# Fitting a minibinder to ribonuclease VapC

The binder covers a mostly helical patch of the bacterial ribonuclease VapC, where a tryptophan and other nonpolar side chains lie among arginines and acidic residues. The binder has 67 residues and faces this surface with its first and third helices.

Target sequence: MSGRAFVDTNVLVYAHDRGAGEKNARARELVARLWRERTGVVSTQVLQELYVNVRRKASAPVSAPEARALVEDYLAWPLVVNDGATILQAVAIEERFGLSFWDALVVASAQEAGVEILWSEDLNDGQAYGSVVVRNPFRD

Starting binder: QRFADDPEARRYAEALLRRAERRYEEYGDDDDVVFEAIVRIRAYLDDPDADGFRELIDRYFDYLFLQ

Predicted complex (target, then binder):
């Protein structure tokens, strides 16, 4: 239970976007630590978005074969499968906290995984969603 | 200790092996570190233990992951 952390998509994209400067360096450090400690968790949404964004939206995009390899690598992590129950939990989180649906789905997945930390740039640093606390790896 | 039934460690070692094998296919014997990694990761997968897993991560993860 303690020590595990859920990782939002953009953190992984920065970790593999060599054109992202300091965000690349900071994301790489975090992700390497999560690999070393075996504490990282992702979801089907995160991996789907990673595949698309590292190819299309990264400052230095990777090839489709490399993007596939990244997805294969992160499948070693515990995986939250976003099913109907996860979707309905995200709807409730959207209603309660006023998040966008896609951000609410990230939060729902982190709660389902039972993590203490959700690493995200887009959500408010320090915000709690139940026992899950958001941390922004690009802040002090 | 009771490391033989750690499916997470196995999955992580298998991910490292895939990365090493992909690079070996690209470069062959030109990269001694990649060849060594393949040999050691396969040996670990045949007989896993906690010290072996930590050694794989400490020695090969940054090289294989950061490239």
């Amino acid at each position: 239970m303690s020590g595990r952390a859920f990782v939002d998509t953009n953190v992984l994209v920065y970790a593999h976007d060599r054109g992202a400067g300091e965000k690349n360096a900071r994301a790489r450090e975090l992700v390497a630590r999560l690999w070393r400690e075996r504490t990282g968790v992702v979801s089907t949404q995160v991996l789907q978005e990673l595949y698309v964004n590292v190819r299309r939206k990264a400052s230095a995009p990777v090839s489709a074969p490399e993007a596939r390899a990244l997805v294969e690598d992160y499948l070693a992590w515990p995986l939250v499968v976003n099913d109907g129950a996860t979707i309905l939990q995200a709807v409730a989180i959207e209603e309660r906290f006023g998040l966008s649906f896609w951000d609410a789905l990230v939060v729902a997945s982190a709660q389902e995984a039972g993590v203490e930390i959700l690493w995200s740039e887009d959500l408010n640093d320090g915000q709690a969603y139940g026992s899950v606390v958001v941390r922004n790896p690009f802040r002090d | 200790q009771r490391f033989a039934d750690d499916p997470e460690a196995r999955r992580y070692a298998e991910a490292l092996l895939r990365r090493a094998e992909r690079r070996y296919e690209e470069y062959g014997d030109d990269d001694d570190v990649v060849f060594e990694a393949i040999v050691r990761i396969r040996a670990y997968l045949d007989d896993p233990d906690a010290d072996g897993f930590r050694e794989l991560i400490d020695r090969y993860f940054d090289y294989l992951f950061l490239q």

All structures here are predicted, and every verdict on binding is computed from their interfaces rather than measured. Each variant is built on the running best, initially the starting binder, and compared with it.

## Y12A

In the binder's first helix, Y12 rests against target W35, R38, A76 and W77. What happens when alanine replaces it?

The variant ranks lower and is set aside. It cannot be placed reliably on the target, so its contacts are unknown, but a methyl group probably covers much less of this surface than the ring does.

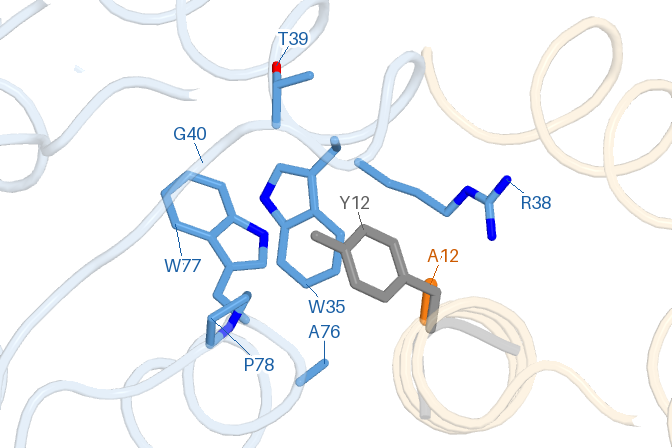
Y12A, with the old side chain in gray, the new one in orange, and target residues including W35, R38, A76 and W77 in blue. In every panel, a dashed line is a polar contact in that particular model; the description keeps to bonds found in a majority of the models.

## R11W, Y12M and I57W

Binder R11 touches target A76 and hydrogen-bonds to its backbone, Y12 meets the patch around target W35, and third-helix I57 touches target R36. How do tryptophans at 11 and 57 fare with methionine at 12?

They make a poorer predicted binder. With no dependable model of the complex, the loss cannot be traced to any one replacement.

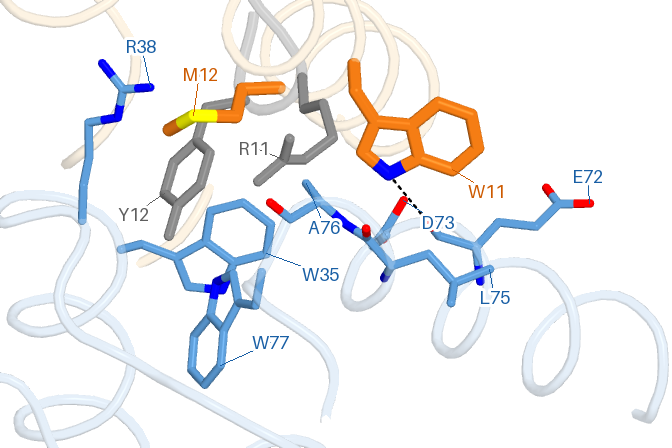
Y12M and R11W near target W35, R38, A76 and W77.

## Y12W and F53Q

Binder Y12 and third-helix F53 both lean on target R38. What if they become tryptophan and glutamine?

The ranking is about the same, and the starting binder stays. The variant's position on the target is uncertain, and the two replacements could be individually harmless or could offset each other.

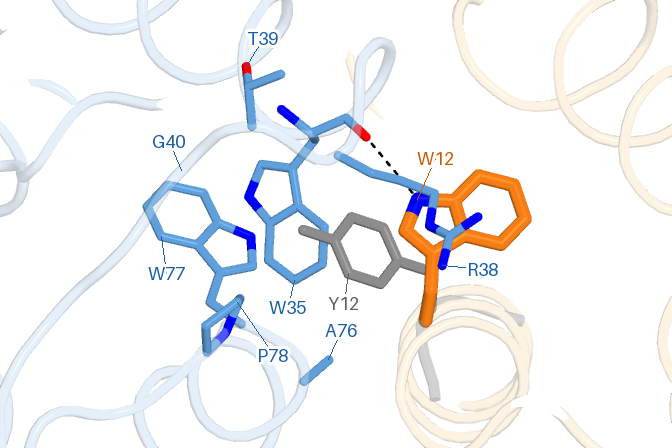
Y12W near target W35, R38, A76 and W77.

## D6S, R22N and F65A

In the binder's first helix, D6 forms a salt bridge with target R38, while R22 pairs with target E72 and touches A69. Third-helix F65 meets target H16, W35 and Y74. What comes of serine, asparagine and alanine in their places?

Predicted affinity is lower, and no trustworthy arrangement of the complex emerges. Removing two charge pairs and an aromatic contact is a plausible cause, though their shares cannot be separated.

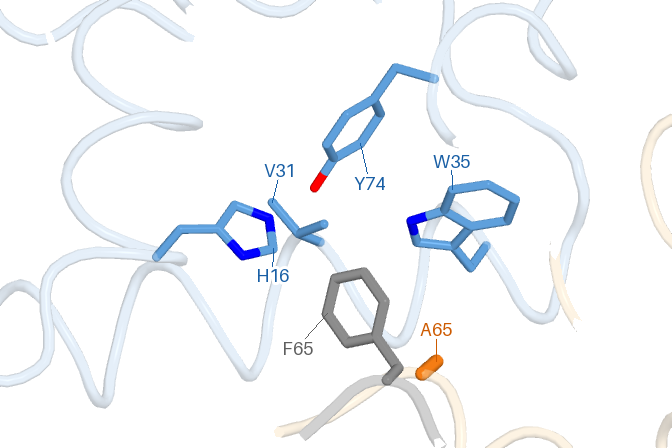
F65A beside target H16, V31, W35 and Y74.

## L66F

At the end of the binder's third helix, L66 touches target R28. What does phenylalanine do here?

It brings a large predicted gain, and the variant becomes the running best. F66 lies against target A15, H16, R28 and V31, and its backbone hydrogen-bonds to target R18. The broad, flat ring seems to fill a recess that leucine only borders, which may anchor this end of the helix.

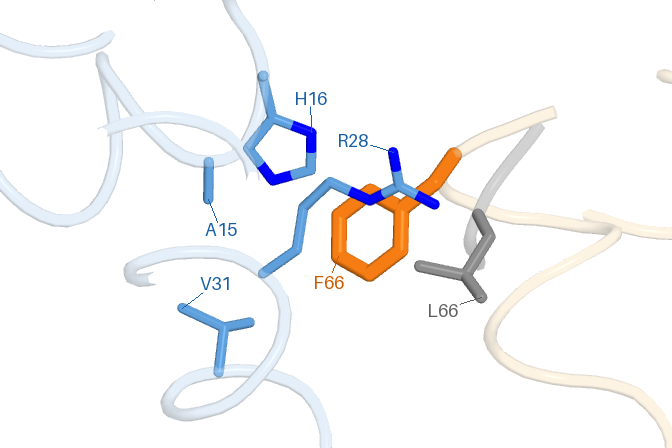
L66F among target A15, H16, R28 and V31.

## Y12V

Binder Y12 still spans target W35, R38, A76 and W77. How does the design respond to valine there?

It is predicted to bind far worse, so tyrosine stays. V12 reaches only target W35, and salt bridges from binder E8 to target R38 and binder D58 to target R36 disappear. In this design, the ring may also steady the surrounding interface.

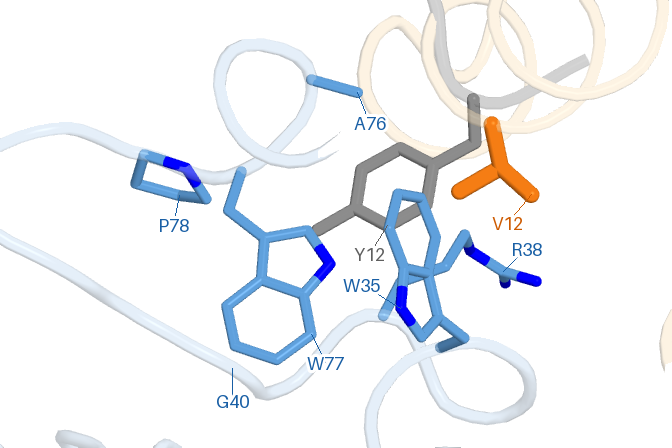
Y12V near target W35, R38, A76 and W77.

## I57F

Binder I57 sits against target R36. Does phenylalanine change the picture?

Predicted affinity hardly moves, and the replacement is not kept. F57 contacts target W35 instead, and binder R54 no longer lies close to the like-charged target R36. Trading one contact for another may leave little net difference.

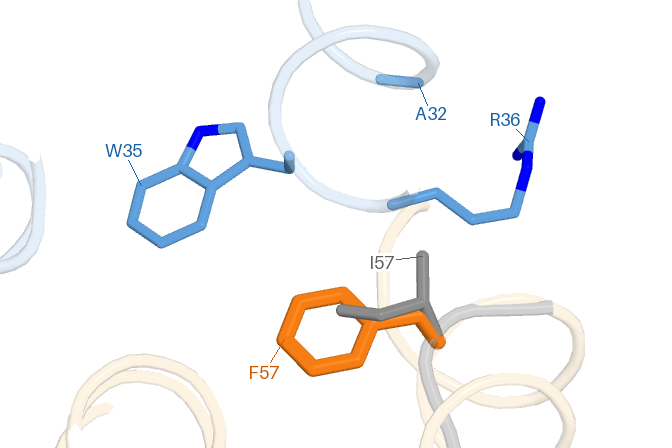
I57F beside target A32, W35 and R36.

## A4S and A13L

Neither binder A4, in a loop, nor A13, in the first helix, has a lasting contact with the target. What follows from serine at 4 and leucine at 13?

The variant ranks about level with the running best, which stays. Neither new side chain engages the target. Elsewhere, binder I57 picks up target W35, while binder R22 leaves target A69.

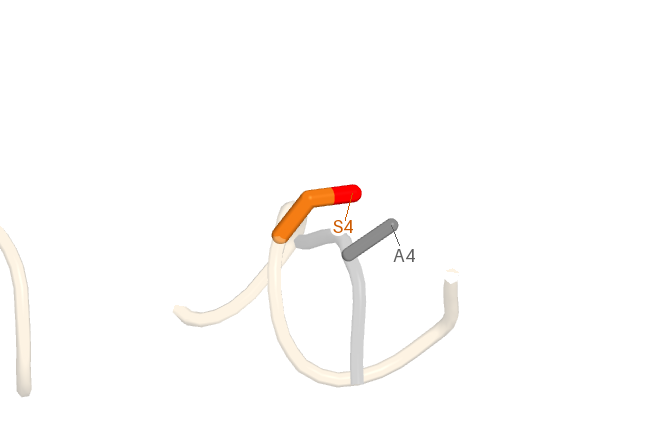
A4S, with no target residue near enough to be drawn.

## P7R, A50E and I57F

Binder P7, in the first helix, and A50, in the third, make no consistent target contact, while I57 touches target R36. What if they become arginine, glutamate and phenylalanine?

This is a better predicted binder, and all three replacements carry forward. E50 forms a salt bridge with target R38, which loses its bridges to binder D6 and E8. F57 touches target W35 and R36, and R7 finds no regular partner. Since I57F alone makes little difference, the new charge pair is a reasonable explanation, but no variant separates it from P7R or a joint effect.

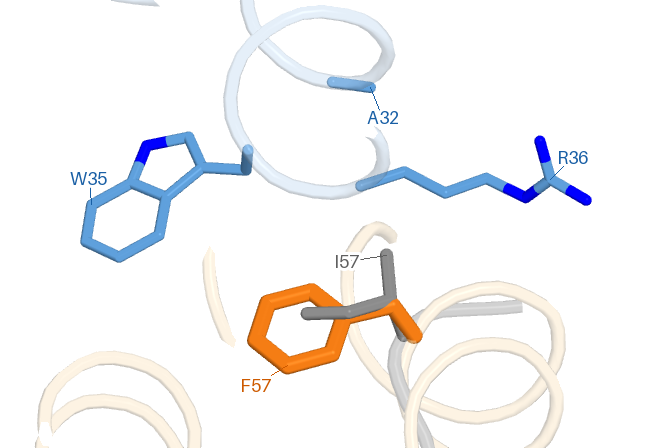
I57F with target A32, W35 and R36.

## E8V and F66E

Binder E8, in the first helix, touches target R38, and binder F66 nestles among target A15, H16 and R28. How do valine at 8 and glutamate at 66 compare?

The result is a large predicted loss. V8 still touches target R38, but E66 only grazes target R18 and R28, and binder F61 loses target W35. The likelier cause is position 66, where a carboxylate that prefers water replaces a well-packed ring, although E8V is not tested alone.

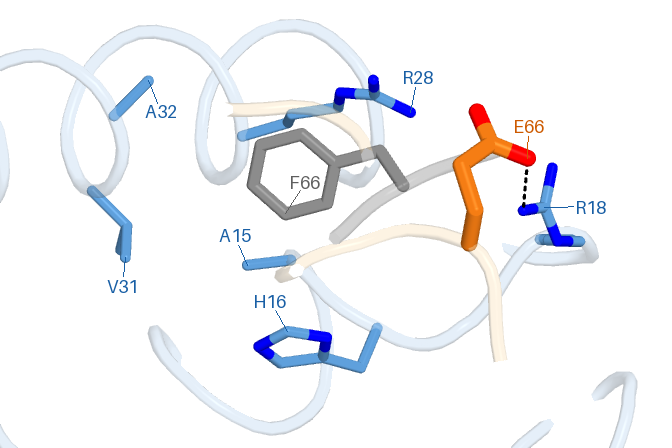
F66E near target A15, H16, R18 and R28.

## Y12V

The running best now carries R7, E50 and F57, and its Y12 still contacts target W35, R38, A76 and W77. What does valine do in this setting?

Predicted binding is essentially unchanged, and tyrosine is retained. V12 again touches only target W35, and binder R11 loses its hydrogen bond to target A76. New salt bridges, from binder R18 to target D73 and binder D62 to target R28, may compensate. The cost of a replacement evidently depends on the rest of the design.

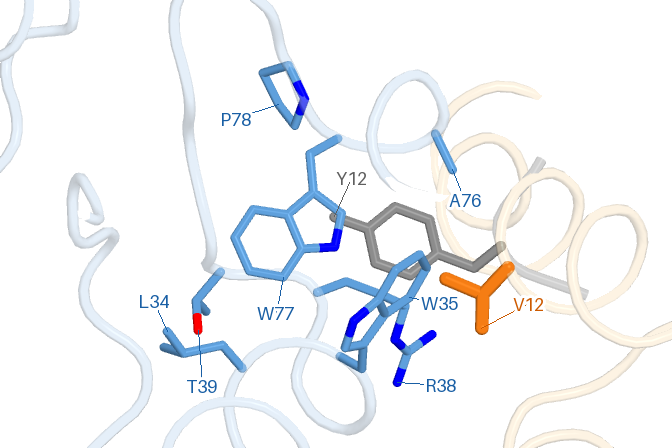
Y12V beside target L34, W35, R38 and W77.

## D5I and R11W

Binder D5 lies in a loop with no steady target partner, while R11 hydrogen-bonds to the backbone of target A76. What is the effect of isoleucine at 5 and tryptophan at 11?

There is no clear predicted gain or loss, and neither is kept. I5 makes no lasting contact, and W11 merely brushes target A76, suggesting that the arginine's hydrogen bond is dispensable here.

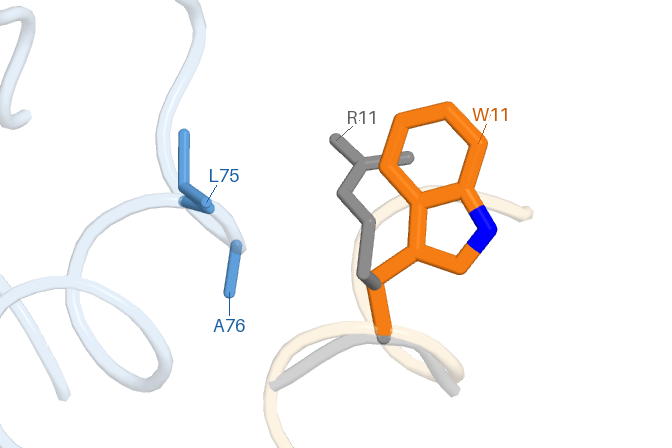
R11W beside target L75 and A76.

## A4E

Binder A4 has no regular contact with the target. What happens when glutamate adds a negative charge to its loop?

The design ranks about the same, and alanine stays. E4 finds no target partner either, which probably explains the indifference.

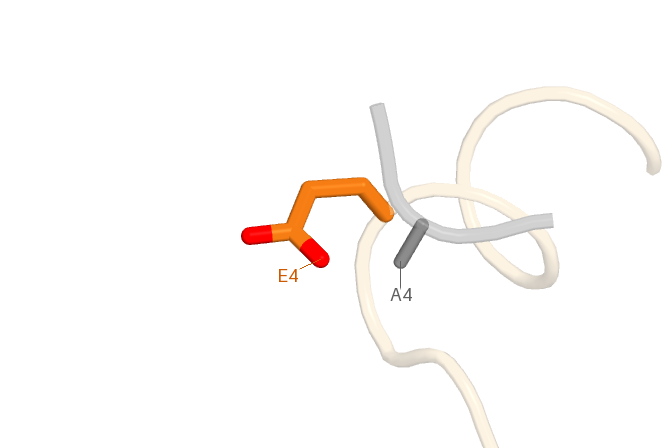
A4E, with no target residue close enough to show.

## Y12A, F35V and Q67N

Binder Y12 covers the patch around target W35, binder F35 in the second helix has no consistent target contact, and the backbone of terminal Q67 hydrogen-bonds to target R18. How do alanine, valine and asparagine fare at these positions?

The variant is predicted to bind worse. A12 keeps only target W35, N67 preserves the backbone bond, and V35 stays out of the interface. Reduced packing at 12 may be responsible, or F35V may disturb the binder's own fold.

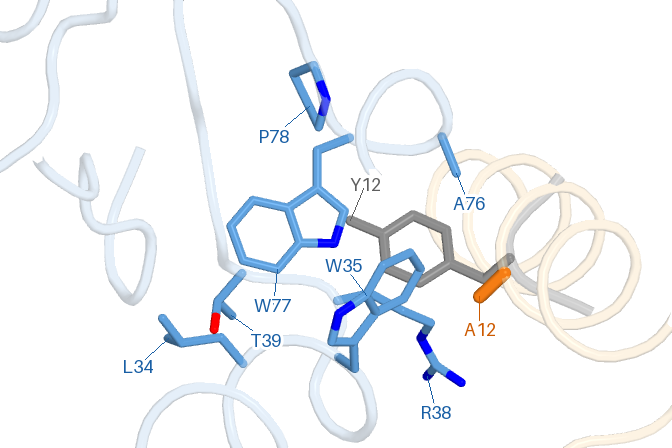
Y12A near target L34, W35, R38 and W77.

## Y12V and A15V

Binder Y12 and A15, about a helical turn apart, both touch target W35. What if both become valine?

The pair ranks higher and joins the running best. Both valines contact target W35, and V15 also reaches target D73. Binder R18 shifts its salt bridge from target E72 to D73, and binder R11 leaves target A76. Because Y12V alone is neutral on the same design, A15V appears to supply the predicted gain, at least alongside V12, perhaps by filling space that alanine leaves open.

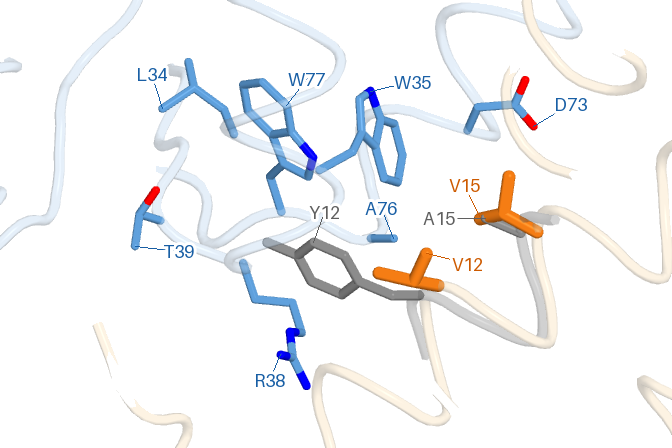
Y12V and A15V near target W35, R38, D73 and A76.

## L56I

Binder L56 belongs to the third helix but makes no lasting target contact. Does its isomer, isoleucine, make a difference?

Predicted affinity stays about level, and leucine remains. I56 does not engage the target either, and the altered branching seems to be tolerated.

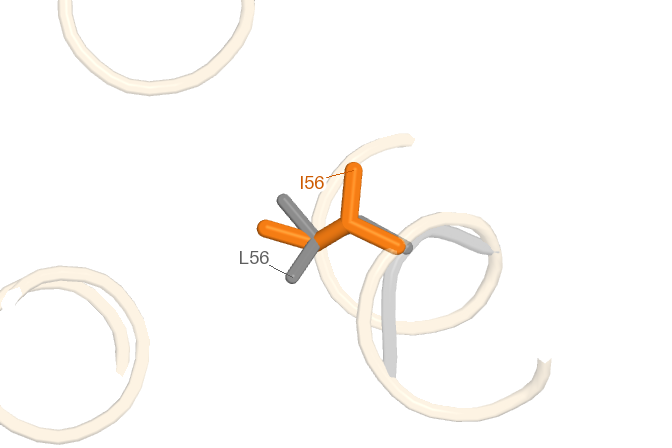
L56I, with no target residue near enough to appear.

## Q1M, R54L and F65M

Binder Q1 has no steady target partner, third-helix R54 touches target R36 and sits near the like charges of both R36 and R38, and F65 meets target H16, W35, D73 and Y74. What comes of methionines at 1 and 65 with leucine at 54?

The variant ranks much like the running best and is not adopted. M1 stays clear of the target. L54 touches target R36 without the charge conflict, while M65 loses target Y74 but keeps the other contacts. These effects may cancel, or each may be small.

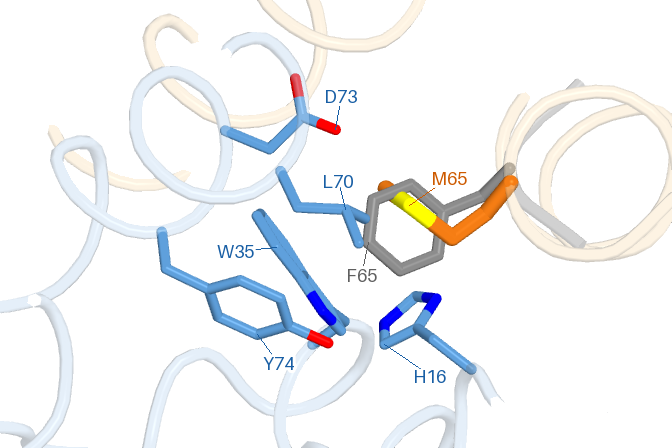
F65M among target H16, W35, D73 and Y74.

## R54L and F65M

Binder R54 lies against target R36, and F65 against target H16, W35, D73 and Y74. How do leucine and methionine perform with Q1 left in place?

Again predicted binding barely changes, and the running best stands. L54 and M65 make the same contacts as in the previous variant, so Q1M appears to matter little.

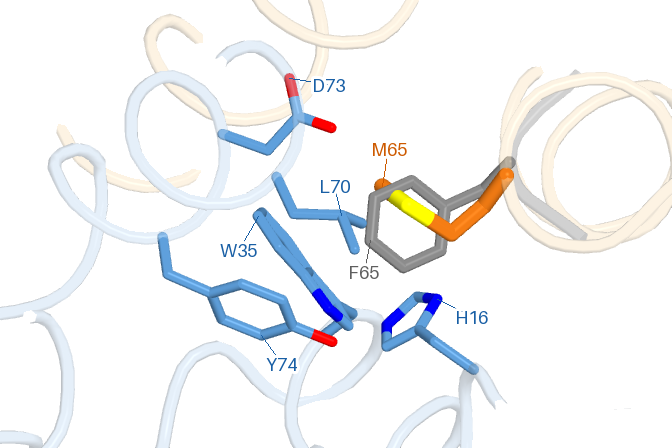
F65M near target H16, W35, L70, D73 and Y74.

## The resulting design

The overall best carries P7R, Y12V, A15V, A50E, I57F and L66F. It ranks far higher than the starting binder, and its interface is modelled with confidence.

Final sequence: QRFADDREARRVAEVLLRRAERRYEEYGDDDDVVFEAIVRIRAYLDDPDEDGFRELFDRYFDYLFFQ

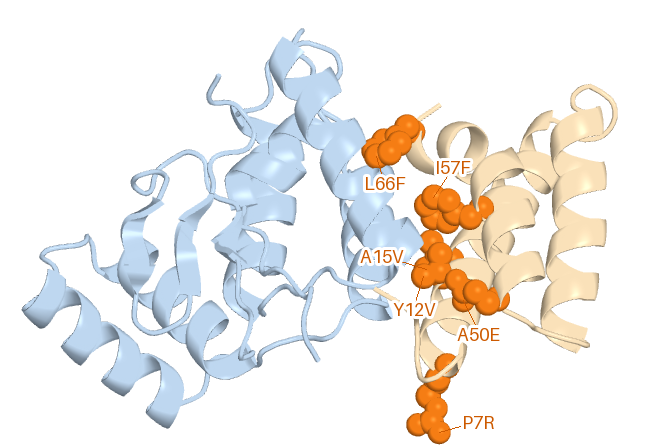
The final complex, with the target in pale blue, the binder in pale orange, and side chains that differ from the start as orange spheres.

## What does this target want from a binder?

The predictions most clearly favor phenylalanine at binder position 66, against target A15, H16 and R28. They also favor nonpolar side chains around target W35, supplied by binder V12, V15, F57, F61 and F65. Methionine is tolerated at 65, at least together with R54L.

Around this core, the favored design pairs opposite charges. Binder E50, D58 and D62 meet target R38, R36 and R28 respectively, while binder R18 and R19 meet target D73, with R19 also reaching target E66. These pairs are not tested individually.

The predictions argue against glutamate at 66 and alanine at 12 or 65, although only Y12A is tried alone. Valine at 12 needs a suitable setting: it brings a large predicted loss before R7, E50 and F57 are present, is neutral afterward, and is part of a predicted gain with V15. Replacements that remain out of contact, as at binder positions 4, 13 and 56, offer little.